# Nanobody mutations against a bacterial thioredoxin family protein

The target is a bacterial thioredoxin family protein, or possibly one domain of it: MAPKSGAAIQVMGTGCASCHTLLENTQEAVRSLGLNVDVEYVQDMATIAGYGVMSLPALVVHGKVVSTGKVLKPAQIEALLKDGKE

Starting nanobody, numbered sequentially along the chain: EVQLQASGGGLVQAGGSLRLSCAASGSISNVLSYAWYRQSPGKERELVAKSRRGRIYEADSVKGRFTISNDAAKNTVDLQMNSLKPEDTAVYYCNAIFEGERGYGPYHSIVWGQGTQVTVSS

The two are predicted to dock like this:
């Protein structure tokens, strides 16, 4: 059964160090904004392909790919999460 | 940018064999991993077989029947499929994961080939 949430924040990666850093930075941004959501870590390549992601690590907010192939800092992620209201 | 082209699909009777081939437009000798996936109508794409740094994974549904390999001379990743069953009917996709643009970076590039149809009649 595939996950079903429009509010999900997801980090996609291969388990490499940079992928985990993005995950940690995303969790920090979520905490700093006071958001009451968990950040999902996605490693399944078929799932990742379903989002059209071609570079890792990636950040997906409410089903929308907002970053690929780079490790964002917490402040950058906070800005993206605020803009993702739309 | 490396591109992948899958071929070798077709119609085959149950119990038959097919060999799928995935040709790369550039060298795959330093690729991190390569894999075959499949997708049947109405179902999600699923992993069939994968090779990562020489370690082989095979899905339980195909264990003992399918063999993934690479041919450096032809620059291909192949899937030998034996003892085919109607349940193996699907579009088959090859996939590769490469090191980042420097080859040693902390991030990866994902490349998918176009699908090739395999139809197994009963």
């Amino acid at each position: 059964m595939a996950p079903k949430s429009g509010a999900a924040i997801q980090v996609m990666g291969t388990g490499c160090a940079s992928c985990h850093t993005l995950l940690e930075n995303t969790q920090e941004a979520v905490r700093s904004l006071g958001l009451n959501v968990d950040v999902e870590y996605v490693q399944d390549m078929a799932t990742i392909a379903g989002y059209g992601v071609m570079s890792l690590p990636a950040l997906v907010v409410h089903g929308k790919v907002v970053s690929t192939g780079k490790v964002l800092k917490p402040a950058q992620i906070e800005a993206l999460l605020k803009d993702g209201k739309e | 940018e490396v591109q992948l082209q899958a071929s070798g699909g077709g119609l085959v009777q149950a119990g038959g064999s097919l060999r799928l081939s995935c040709a790369a437009s550039g060298s795959i000798s330093n690729v991190l991993s390569y894999a075959w996936y499949r997708q049947s109508p109405g179902k999600e794409r699923e992993l069939v077989a994968k090779s990562r740094r020489g370690r082989i994974y095979e899905a339980d549904s195909v264990k003992g029947r399918f063999t993934i390999s690479n041919d450096a001379a032809k620059n291909t990743v192949d899937l030998q499929m034996n003892s085919l069953k109607p349940e193996d009917t699907a579009v088959y996709y090859c996939n590769a994961i490469f090191e980042g643009e420097r080859g040693y970076g902390p991030y990866h590039s994902i490349v998918w080939g176009q699908g090739t149809q395999v139809t197994v009649s009963s």

Every structure and every effect on binding described here comes from computational prediction, not from measurement.

## I97V

The first variant shortens the binder's I97, a CDR3 residue that rests against target M45. Computed binding goes up. Valine keeps the M45 contact, and binder H108 now also packs against target L56. Removing one carbon may let the loop settle more closely while keeping a nonpolar partner for the methionine. This variant becomes the reference.

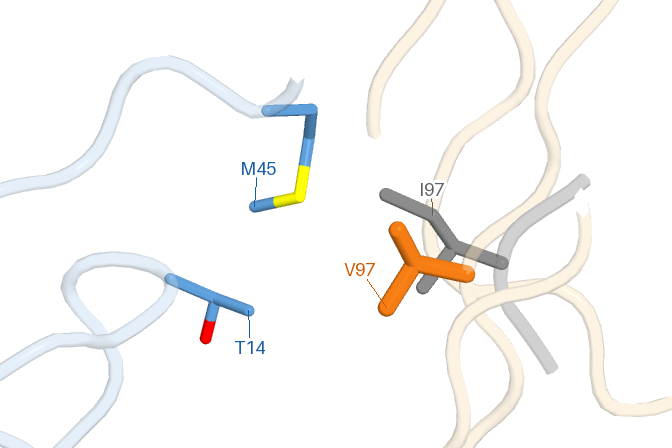
I97V near target T14 and M45, with the old side chain gray, the new one orange and target residues blue. These views use one predicted model apiece and draw its polar contacts as dashes; the description keeps to bonds found in a majority of the models.

## V97I and Y107F

This CDR3 pair restores isoleucine in place of V97, which touches target M45, and removes the hydroxyl of Y107. That tyrosine lies against target S18, P57 and V71 and makes a backbone hydrogen bond with target L56.

Computed binding goes down. I97 adds target T14 to its contacts, and F107 adds G69 and K70 but lacks the backbone bond. Binder Y37 loses its hydrogen bond to the target M45 backbone, while H108 and W112 stop packing on target L56 and A46, respectively. Isoleucine has already fared worse at 97, so phenylalanine cannot be singled out.

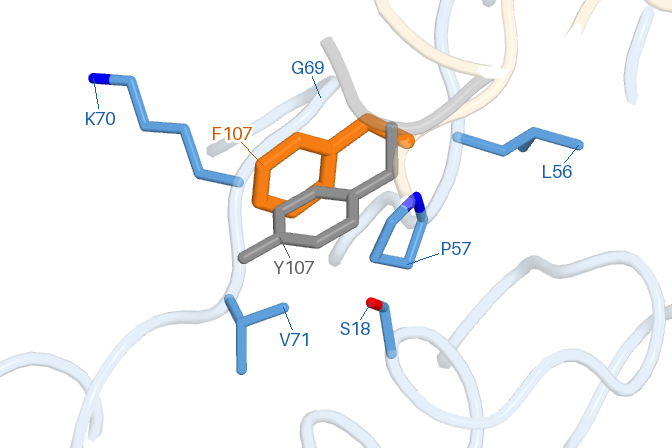
Y107F with target S18, L56, P57, G69, K70 and V71.

## P106L

Leucine replaces P106, a CDR3 proline that sits against target S55 and G69. The result is a drop in computed binding. L106 finds no lasting contact, and binder H108 no longer packs against target L56. Proline's ring restricts the backbone, so it may hold this stretch in shape as well as touching the target.

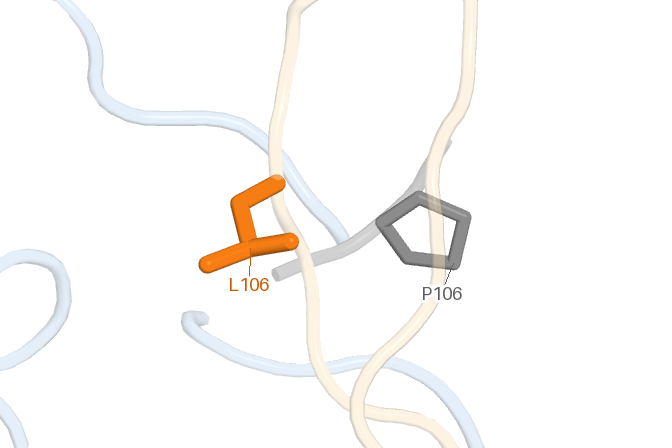
P106L, with the old binder overlaid on the new pose and no target residue near enough to draw.

## P106Y and H108N

Here P106, the partner of target S55 and G69, becomes tyrosine, and H108 becomes asparagine. The histidine hydrogen-bonds to target T14, packs against T14, C16 and L56, and pairs its backbone with that of L56.

Computed binding falls sharply, and the nanobody cannot be placed with confidence. Removing both the loop's proline and a well-connected ring may be too much, though this variant cannot divide the blame.

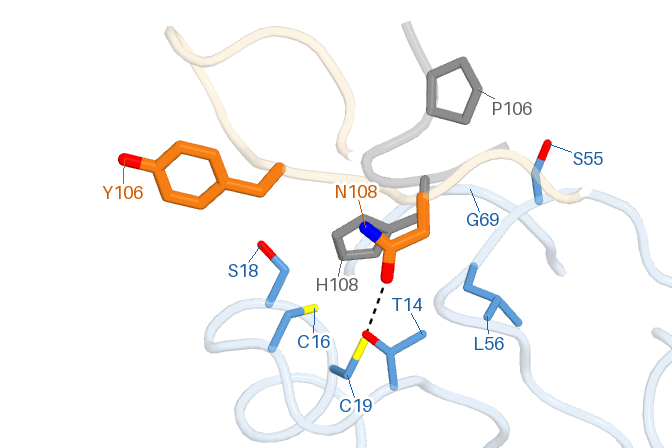
H108N and P106Y with target T14, C16, S18, C19, S55, L56 and G69.

## I110L

I110 in CDR3 packs among target M45, V53, M54 and L56 and forms a backbone hydrogen bond with M54. Swapping it for leucine sends computed binding far down and leaves no reliable pose. The two residues are similar in size and hydrophobicity, so shape is the likely issue. Isoleucine branches next to the backbone, which suits an extended strand and may fit this nonpolar patch better.

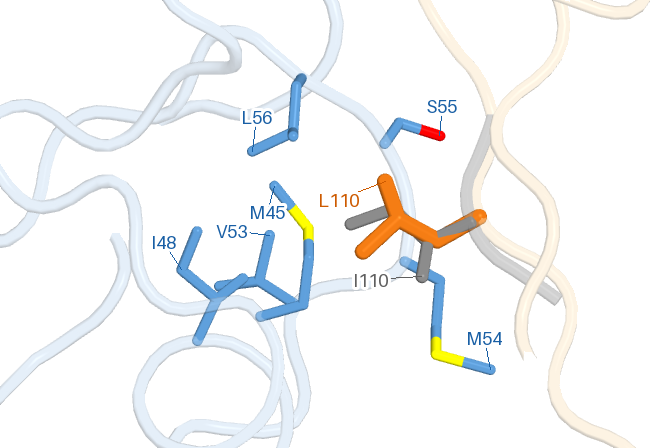
I110L with target M45, I48, V53, M54, S55 and L56.

## L32V

This variant puts valine at CDR1 position 32, where leucine touches target T14. Computed binding declines. V32 makes no steady contact, and binder H108 also stops packing against T14. Leucine's extra length probably lets it reach the threonine and support the packing around it.

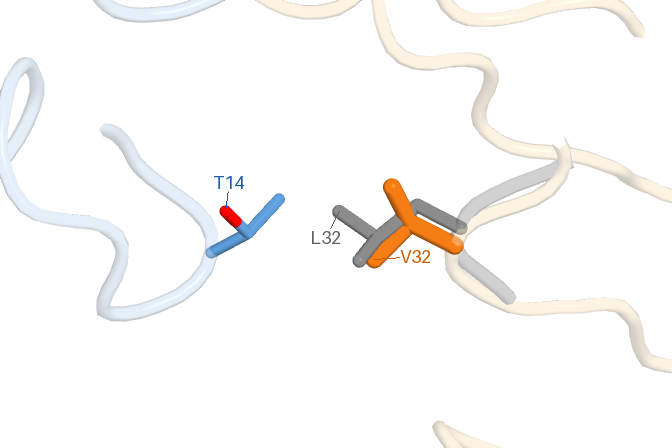
L32V beside target T14.

## N95V

N95, at the base of CDR3, lies against target M45 and is changed to valine. Computed binding goes down, and the predicted placement is uncertain. A nonpolar residue might seem a natural partner for methionine, but asparagine's particular shape or polar amide may matter more here.

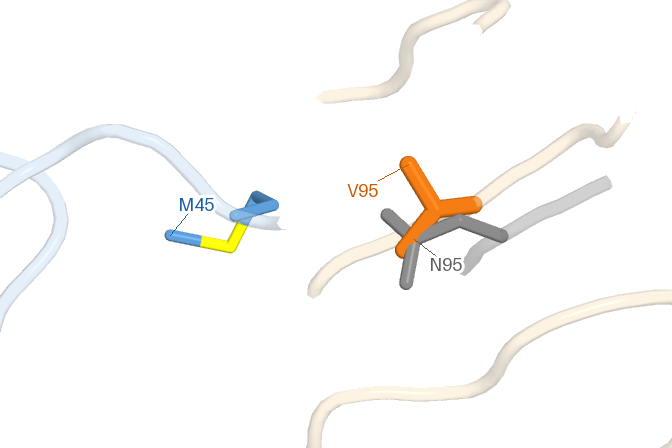
N95V beside target M45.

## S109M

Methionine takes the place of S109, a CDR3 residue that only grazes target M54. Computed binding weakens. M109 makes no more of that contact than serine does, and neighboring H108 loses its packing against target L56. The long side chain seems to add nothing useful and may unsettle the strand.

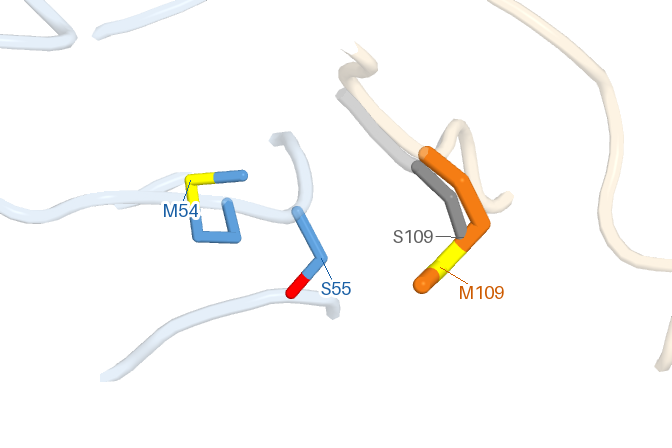
S109M with target M54 and S55.

## R52S

In CDR2, R52 hydrogen-bonds to the backbone of target T14. With serine there, computed binding is lower. S52 has no persistent contact, presumably because it is too short to reach. Binder L32 also loses target T14, and binder R45 loses target A46, suggesting that the arginine helps position the nanobody as a whole.

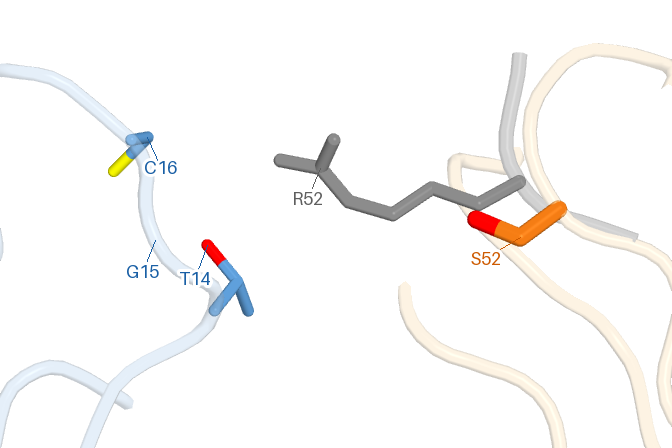
R52S with target T14, G15 and C16.

## N95H

Histidine is tried in place of binder N95, the asparagine against target M45. Computed binding drops steeply, and no trustworthy pose emerges. Histidine can still form hydrogen bonds, so polarity alone appears insufficient. Its ring may be too bulky, although there are no dependable contacts to confirm that.

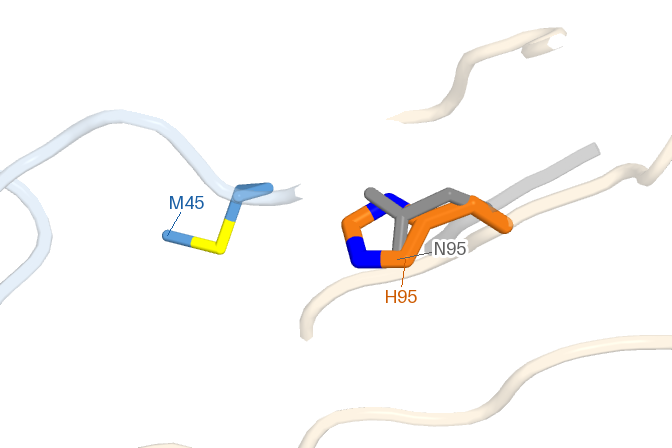
N95H beside target M45.

## R52L and N95E

Two binder residues change together: R52, which bonds to the target T14 backbone, becomes leucine, and N95, which touches target M45, becomes glutamate. A large loss of computed binding follows, with the complex left poorly defined. Leucine's side chain cannot donate a hydrogen bond, and glutamate would put a charge beside a nonpolar methionine. Either or both could be responsible.

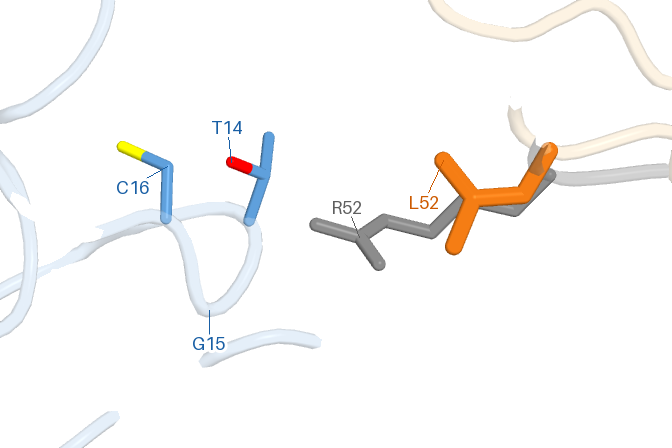
R52L with target T14, G15 and C16.

## S109I

This mutation puts isoleucine at binder position 109, where serine brushes target M54. Computed binding decreases. I109 only skims target M54 and S55. Binder P106 gains a backbone hydrogen bond to target S18, but V97 loses target M45 and H108 stops packing on target L56. As with methionine, a larger hydrophobic residue seems to shift the loop at its neighbors' expense.

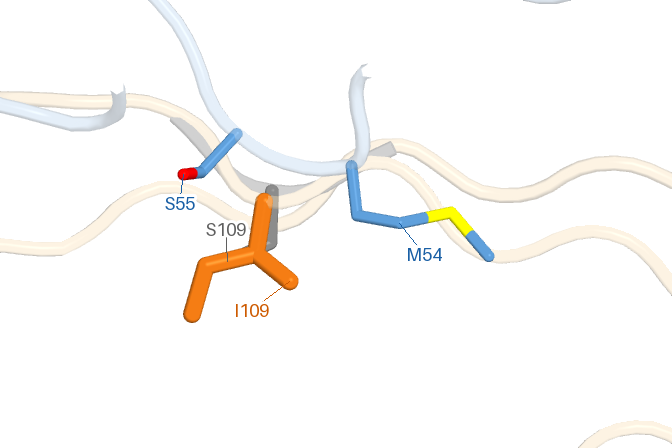
S109I with target M54 and S55.

## P106N and Y107V

Adjacent CDR3 residues are replaced here. P106 rests on target S55 and G69, while Y107 covers target S18, P57 and V71 and bonds to the L56 backbone.

Down goes computed binding. N106 touches target S18 and makes a backbone hydrogen bond to it, V107 reaches only G69, and binder H108 loses its packing on target L56. The new bond probably cannot make up for the lost proline and aromatic surface, whose separate costs are unknown.

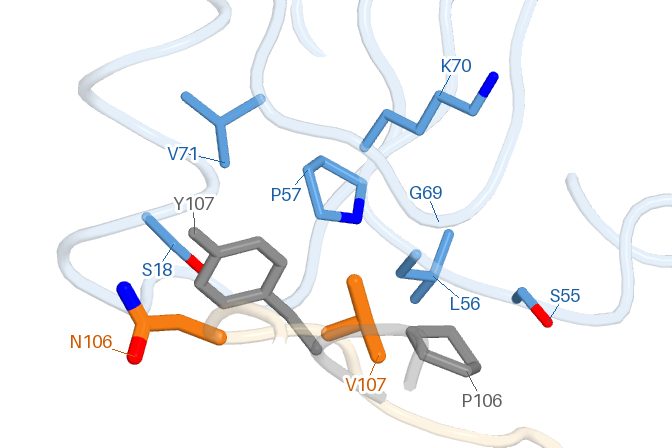
Y107V and P106N with target S18, S55, L56, P57, G69, K70 and V71.

## G105Y

G105 in CDR3 makes only glancing contact with target G69. Replacing it with tyrosine lowers computed binding. Y105 does pack against target V71, so the contacts do not explain the loss. One possibility is that the loop needs glycine's backbone freedom just ahead of the proline.

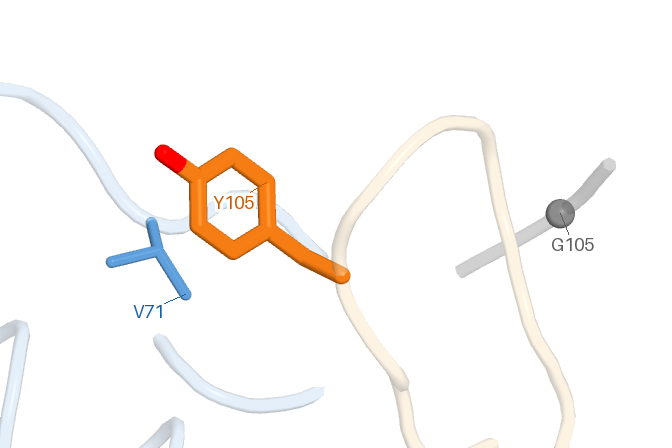
G105Y near target V71, with the old binder overlaid on the new pose.

## I110V

Valine replaces binder I110, which touches target M45, V53, M54 and L56. Computed binding goes down, though less than with leucine. V110 keeps the backbone bond to target M54 and every packing partner except V53. Together, the two substitutions suggest that branching near the backbone preserves the pose, while isoleucine's extra carbon completes the fit.

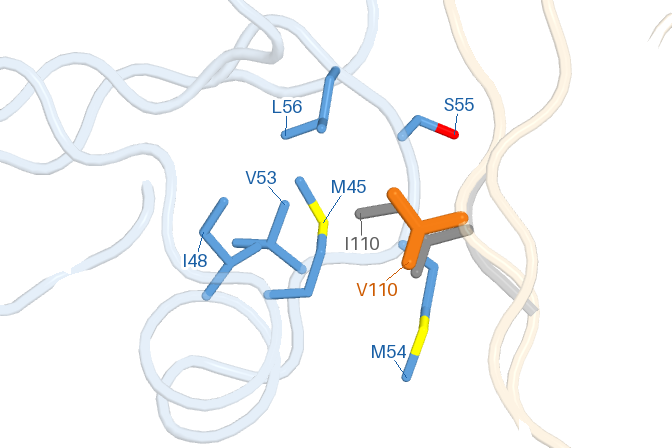
I110V with target M45, I48, V53, M54, S55 and L56.

## P106Y

Now tyrosine is the only change, replacing the binder proline that contacts target S55 and G69. Computed binding is reduced. Y106 gives up both contacts and hardly touches target S18, again pointing to a role for proline's compact, rigid ring. The loss is smaller than for P106Y with H108N, so H108N probably contributes to that pair's steep fall.

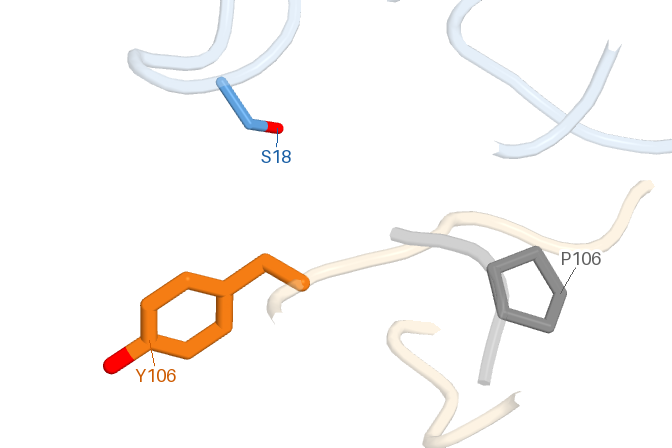
P106Y near target S18, with the old binder overlaid on the new pose.

## H108F

Phenylalanine replaces binder H108, which packs against target T14, C16 and L56 and hydrogen-bonds to T14 and the L56 backbone. Computed binding rises. F108 gives up the bond to T14, but keeps the backbone bond and all three packing partners and adds target C19. With two cysteines and a leucine around it, this site appears to value a nonpolar ring more than a hydrogen bond. The variant, carrying I97V and H108F, is the new reference.

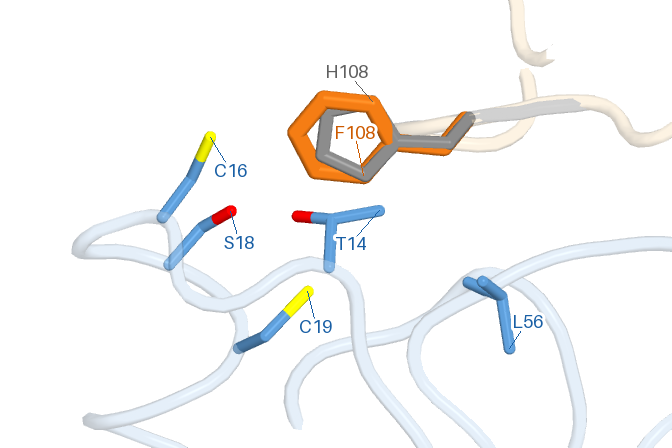
H108F with target T14, C16, S18, C19 and L56.

## I56L and S109T

The binder's I56 in CDR2 has no steady target contact, and S109 just brushes target M54. They become leucine and threonine, and computed binding goes up. Binder L56 still makes no lasting contact and T109 still only grazes M54, so the contacts offer no explanation. Threonine might steady the strand while staying small and polar, but neither mutation is tested alone. Both are kept.

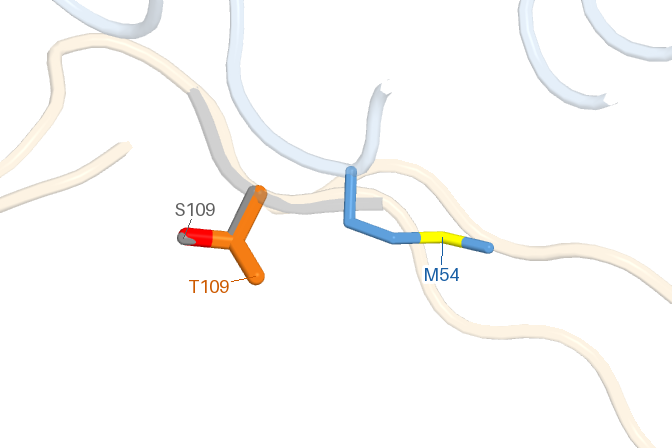
S109T beside target M54.

## The resulting design and what the target favors

The best design overall combines I56L, I97V, H108F and S109T. Its computed binding is far above that of the starting nanobody, and its interface is predicted with confidence.

Final sequence: EVQLQASGGGLVQAGGSLRLSCAASGSISNVLSYAWYRQSPGKERELVAKSRRGRLYEADSVKGRFTISNDAAKNTVDLQMNSLKPEDTAVYYCNAVFEGERGYGPYFTIVWGQGTQVTVSS

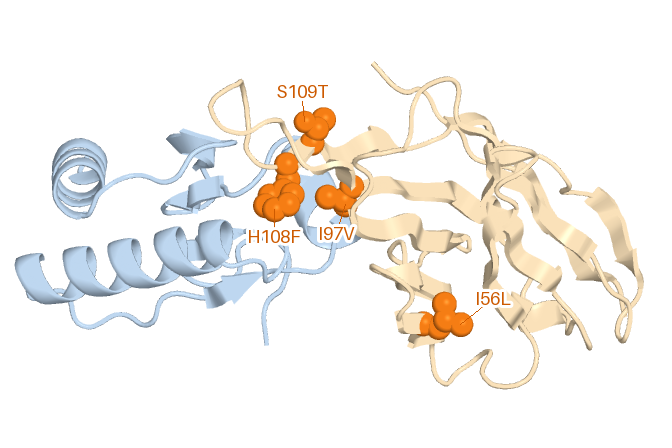
The whole final complex, with the target pale blue, the binder pale orange and side chains that differ from the start as orange spheres.

The predictions favor a CDR3 strand that pairs with the target backbone, through F108 to target L56 and I110 to target M54. Position 108 does best with a nonpolar aromatic ring against target T14, C16, C19 and L56. Position 110 prefers isoleucine to either leucine or valine. Between them, 109 suits a small polar residue.

Target M45 is the other focus, surrounded by binder Y37, N95, V97, I110 and W112. The models prefer asparagine at 95 and valine at 97. Framework residues Y37, R45 and W112 all touch target A46, and Y37 also hydrogen-bonds to target D44 and the M45 backbone, although none of the three is varied here.

Around the target's T14 loop, the predictions favor the reach of binder L32 and the hydrogen bond from R52. They also favor keeping G105 and P106, the latter against target S55 and G69. Y107 covers target S18, P57, K70 and V71 and bonds to the G69 backbone, but is only tested alongside other mutations.

The changes predicted to be worth avoiding are larger or charged residues at 95, bulky hydrophobic ones at 109, shorter side chains at 32 and 52, and replacement of the glycine and proline at 105 and 106.